Biochemist: The target is a ferritin-like domain-containing protein from Hyphomicrobiales: MAIQNMNDLFLYQLKDIYFAENQIVKALPKMSEKAIAPGLSEAFDAHLTETEEHVARLNRIFELIGQQPHGEECPAIEGIIEEAEELMGQIDRENTLDAALIAAAQAVEHYEITRYGTLAAWAGALGLDEVADILMQTLEEEHAADAALTDLGTDRINAASVDEIEEFKAAAG

The starting binder is a nanobody: QVQLQESGGGLVQPGGSLRLSCAASGSVSIPTIMGWYRQPPGKQREWVATILSKGKTYYADSVKGRFAISRDNAKNTVYLQMNDLKPEDTAVYYCNAISPEDDSWGQGTQVTVSS

Structural biologist: All structures and outcomes here are computed predictions, with no binding measurements behind them.

Biochemist: Numbering each chain sequentially, binder S53 in CDR2 hydrogen-bonds to target E52 through backbone and side chain. Which way, if any, would S53H move binding?

Structural biologist: Sharply downward, in the prediction. No reliable pose emerges, perhaps because the serine hydroxyl helps anchor this loop. The starting design remains our reference, the best so far.

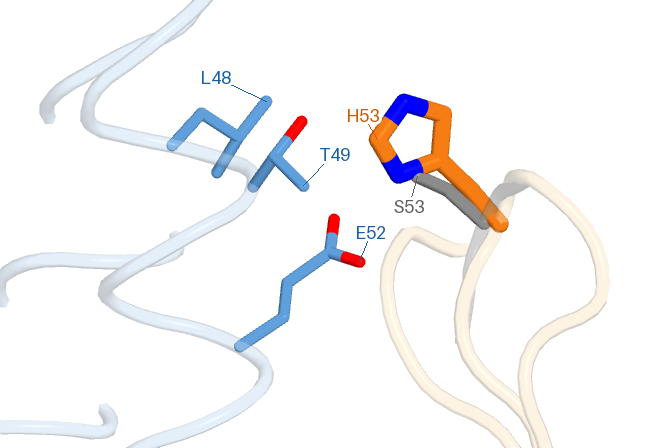
S53H beside target L48, T49 and E52, with the old side chain gray, the new one orange and target residues blue. In every panel, a dashed line is a polar contact in that particular model; only those that persist from model to model count as bonds in the text.

Biochemist: In CDR3, binder S99 grazes target K26, and E101 has no lasting contact. Is S99D with E101N better, worse or the same as the reference?

Structural biologist: Predicted to be worse. The binder's placement is uncertain, and neither replacement can be blamed separately.

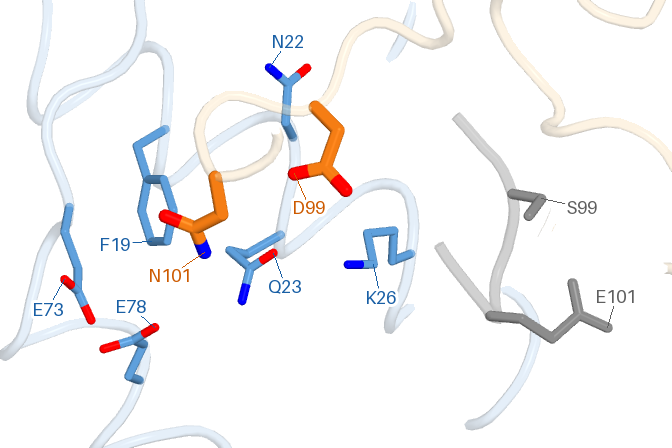
S99D and E101N overlaid on the earlier pose, near target N22, Q23 and K26.

Biochemist: Does S53G, removing the side chain bonded to target E52, weaken or strengthen binding?

Structural biologist: It greatly weakens predicted binding, leaving no dependable pose. Besides losing the hydroxyl, glycine may loosen the loop.

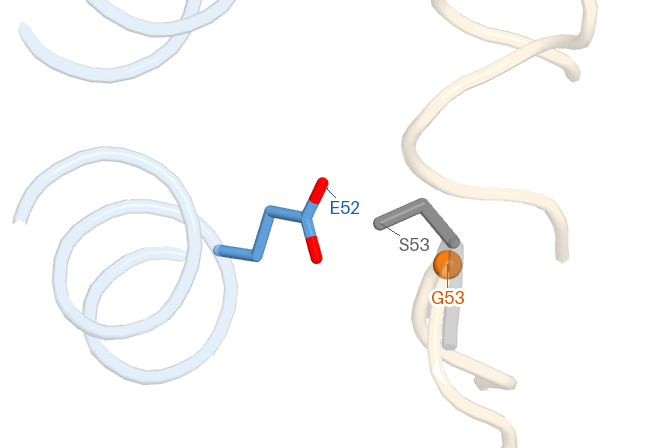
S53G beside target E52.

Biochemist: Does pairing S53H, at that E52 contact, with E101D, which has no steady contact to lose, reduce affinity?

Structural biologist: Yes, modelled affinity falls, though less than with S53H alone. Without a settled pose, contacts cannot explain the difference.

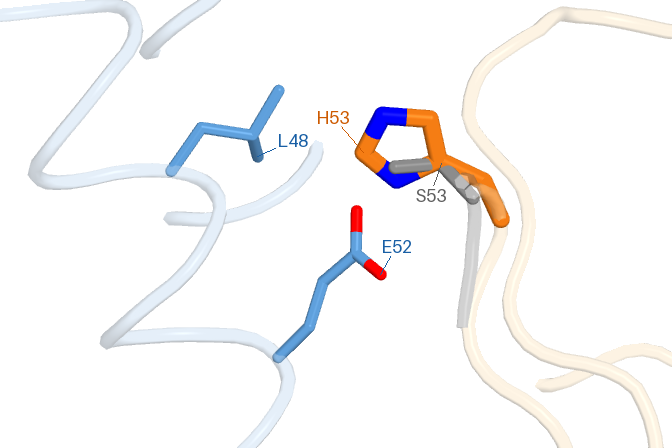
S53H beside target L48 and E52.

Biochemist: Binder T50 in CDR2 hydrogen-bonds to target N59. Where would T50R take binding?

Structural biologist: Far downward, as computed. No clear placement emerges; arginine is probably too long for this spot against the helix.

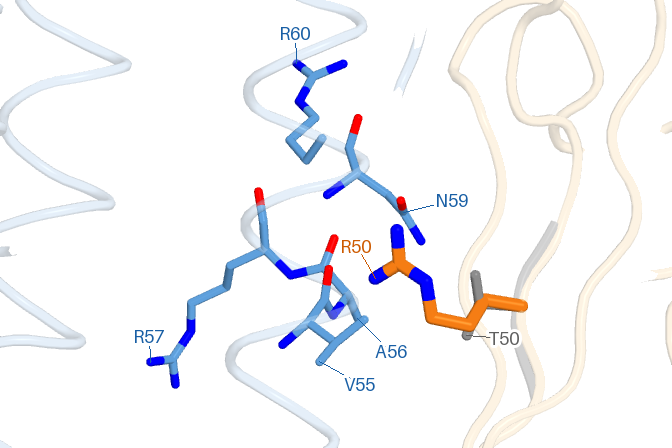
T50R overlaid on the earlier pose, near target A56, N59 and R60.

Biochemist: S53A keeps target E52's partner small but drops its hydroxyl. How does it compare with the reference?

Structural biologist: Much worse in the prediction, with an unresolved pose. Small size alone apparently cannot stand in for serine's hydrogen bond.

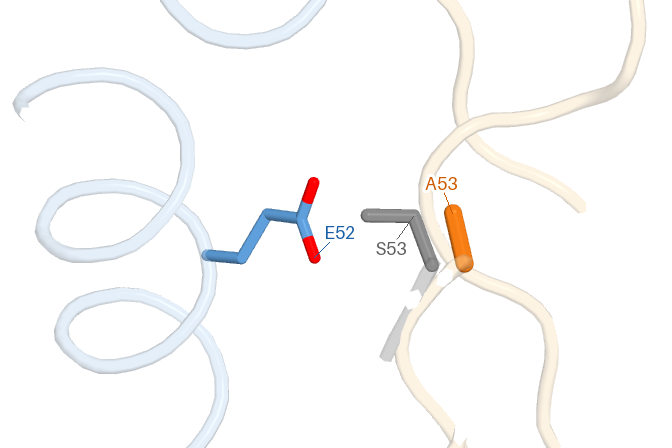
S53A overlaid on the earlier pose, beside target E52.

Biochemist: Binder I33 in CDR1 rests against target V25, E52 and V55, and L52 in CDR2 against target E52 and E53. Do I33D and L52N together weaken or strengthen binding?

Structural biologist: They weaken modelled binding severely, with no trustworthy pose. Both trade nonpolar packing for polar groups, and aspartate may repel target E52, but their effects cannot be separated.

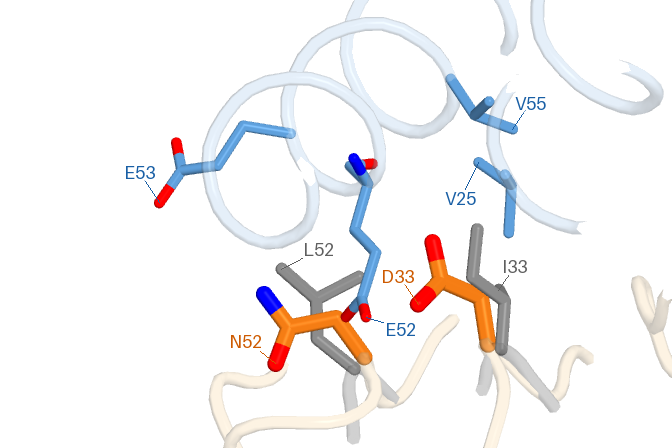
I33D and L52N overlaid on the earlier pose, near target V25, E52, E53 and V55.

Biochemist: Binder T32 in CDR1 touches target V25. Does T32E reduce affinity?

Structural biologist: No, predicted affinity seems steady. However, the binder docks differently, with E32 against target A121, so this says little about the original site. The reference stays.

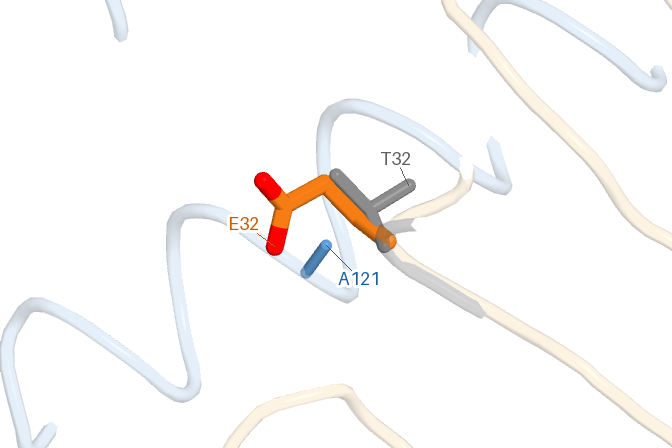
T32E beside target A121, with the old binder overlaid on the new pose.

Biochemist: Binder Y58 in CDR2 hydrogen-bonds to target E53 and leans on A56. In what direction would Y58F move binding?

Structural biologist: Downward, by the prediction, and the pose becomes uncertain. The ring survives, which suggests the hydroxyl's bond to E53 matters.

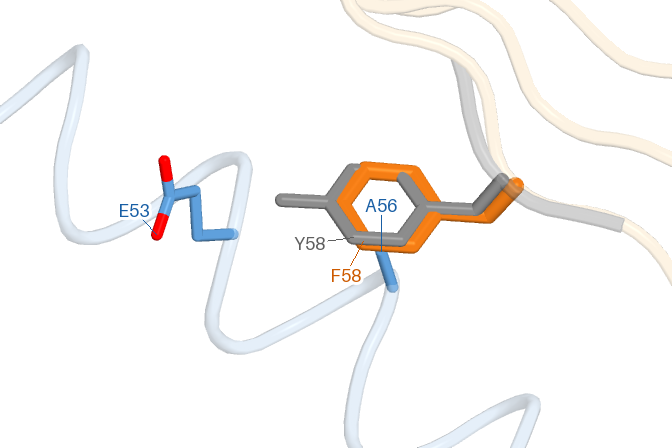
Y58F beside target E53 and A56.

Biochemist: Binder S53 bonds to target E52, while I98 in CDR3 lies against target N22, V25 and K26. Is S53Y with I98R better, worse or the same?

Structural biologist: Far worse, as modelled, with no convincing placement. Tyrosine may not reproduce serine's bond, and arginine could repel K26; either might be responsible.

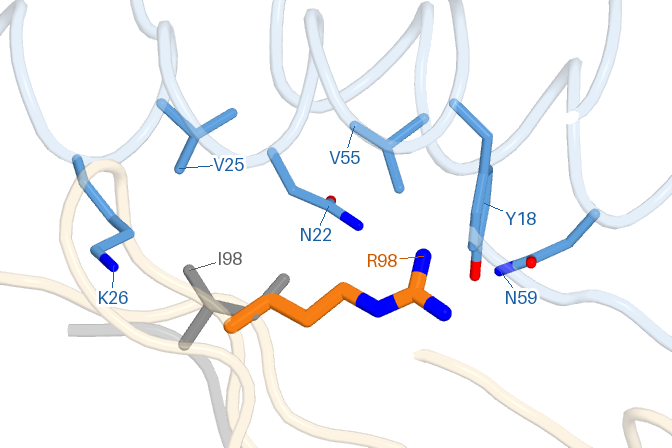
I98R overlaid on the earlier pose, near target N22, V25 and K26.

Biochemist: Beside S53's bond to target E52, binder K54 only brushes target T49. Do S53H and K54I together weaken or strengthen binding?

Structural biologist: They greatly strengthen predicted binding, and this becomes the reference. H53 keeps the backbone bond and lies against E52, I54 settles onto T49, and binder I33 loses target V25. Since S53H alone fares badly, K54I makes the difference here. Its branched side chain may steady the loop against threonine's methyl group, making serine dispensable.

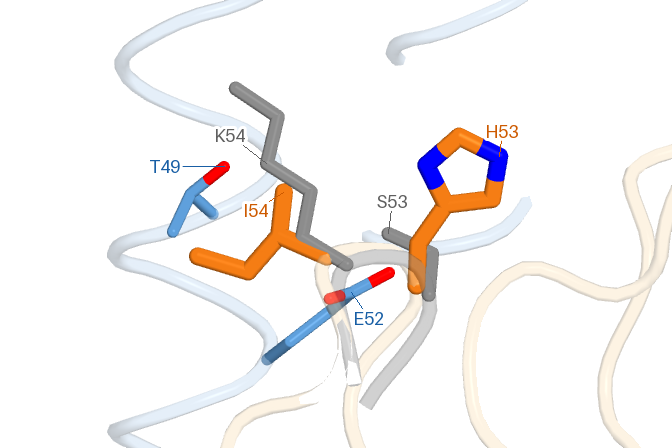
S53H and K54I beside target T49 and E52.

Biochemist: Binder P100 in CDR3 sits against target P29 and K30, with a backbone hydrogen bond to K30. Does P100G reduce affinity?

Structural biologist: Yes, expected affinity drops steeply, and no firm pose remains. Proline probably supplies both packing surface and loop stiffness, which glycine lacks.

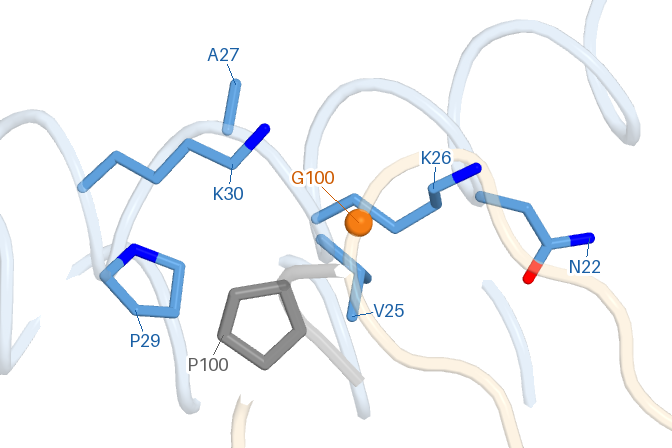
P100G overlaid on the earlier pose, near target K26, P29 and K30.

Biochemist: Binder I33 now touches target E52 and V55, while H53 rests on E52 and bonds to it through the backbone. Which way would I33L with H53R move binding?

Structural biologist: Neither way; computed binding stays about level, so the reference holds. L33 keeps its packing and adds a backbone bond to E52, while R53 keeps its backbone bond but loses the packing. Those changes might offset each other.

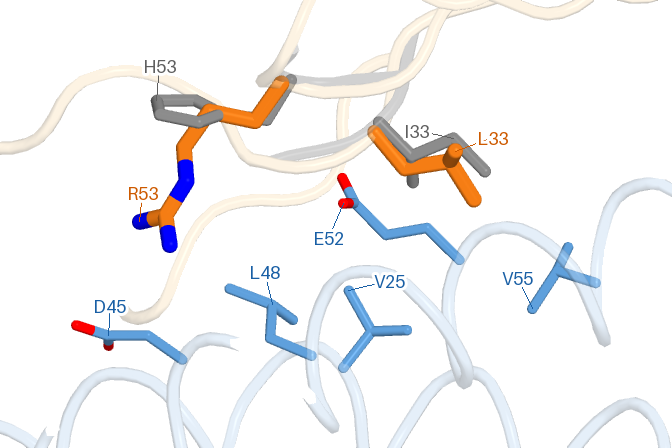
I33L and H53R near target L48, E52 and V55.

Biochemist: Binder P31 in CDR1 makes no consistent target contact. Is P31I better, worse or the same as the reference?

Structural biologist: Better in the prediction, so it carries forward. I31 has no steady contact either, but neighbouring I30 now meets target P29. Removing proline may let the loop rearrange.

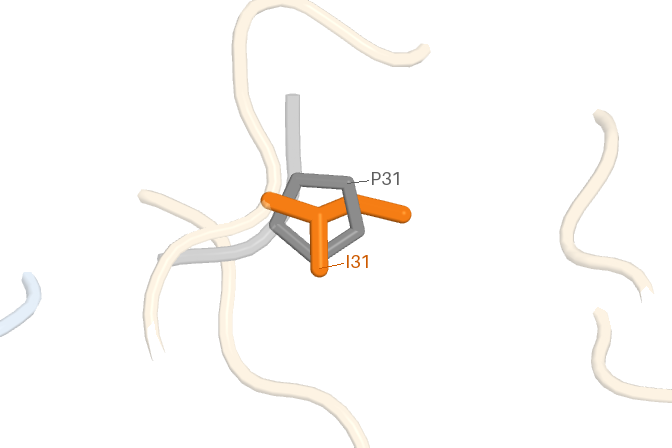
P31I, with no target residue close enough to draw.

Biochemist: Binder M34, also in CDR1, likewise lacks a stable target contact. Does M34A weaken or strengthen binding?

Structural biologist: It strengthens modelled binding and joins the reference. A34 gains no contact; binder P100 shows its backbone bond to target K30 again, while I30 leaves target P29. The smaller side chain may shift the loops indirectly, but the contacts do not clearly explain this step.

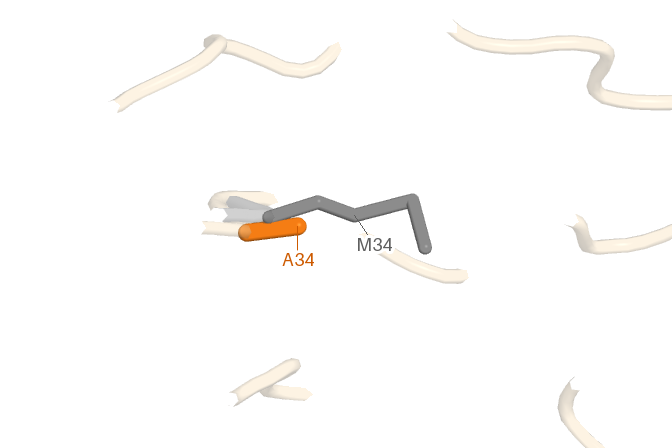
M34A, with no target residue close enough to draw.

Biochemist: Which design comes out best overall?

Structural biologist: The one carrying P31I, M34A, S53H and K54I, predicted to bind far better than the start, with a confidently modelled interface: QVQLQESGGGLVQPGGSLRLSCAASGSVSIITIAGWYRQPPGKQREWVATILHIGKTYYADSVKGRFAISRDNAKNTVYLQMNDLKPEDTAVYYCNAISPEDDSWGQGTQVTVSS

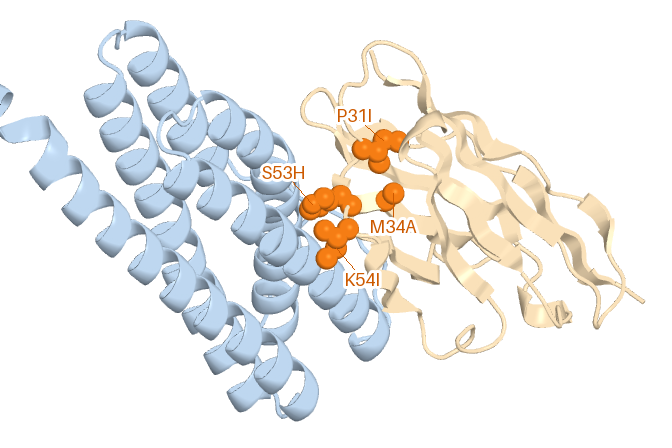
The final complex, with the target pale blue, the binder pale orange, and the P31I, M34A, S53H and K54I side chains as orange spheres.

Biochemist: So what does this target want from a binder?

Structural biologist: The predictions favor nonpolar packing along its helices, with well-placed hydrogen bonds. In CDR2, that means compact T50 bonding to target N59, Y58's hydroxyl reaching target E53, and H53 on target E52 accompanied by hydrophobic I54 on target T49. They also favor rigid P100 against target P29 and K30, and, away from direct contact, isoleucine at binder position 31 and alanine at 34.

Binder I33, L52 and I98 seem best kept hydrophobic, though that evidence comes from paired replacements. Framework Y37, W47 and D61 engage target Y18, N59 and R60 respectively, but no step tests them.

The predictions argue against replacing S53 while K54 remains, putting bulky arginine at 50, removing the hydroxyl at 58, or loosening position 100 with glycine.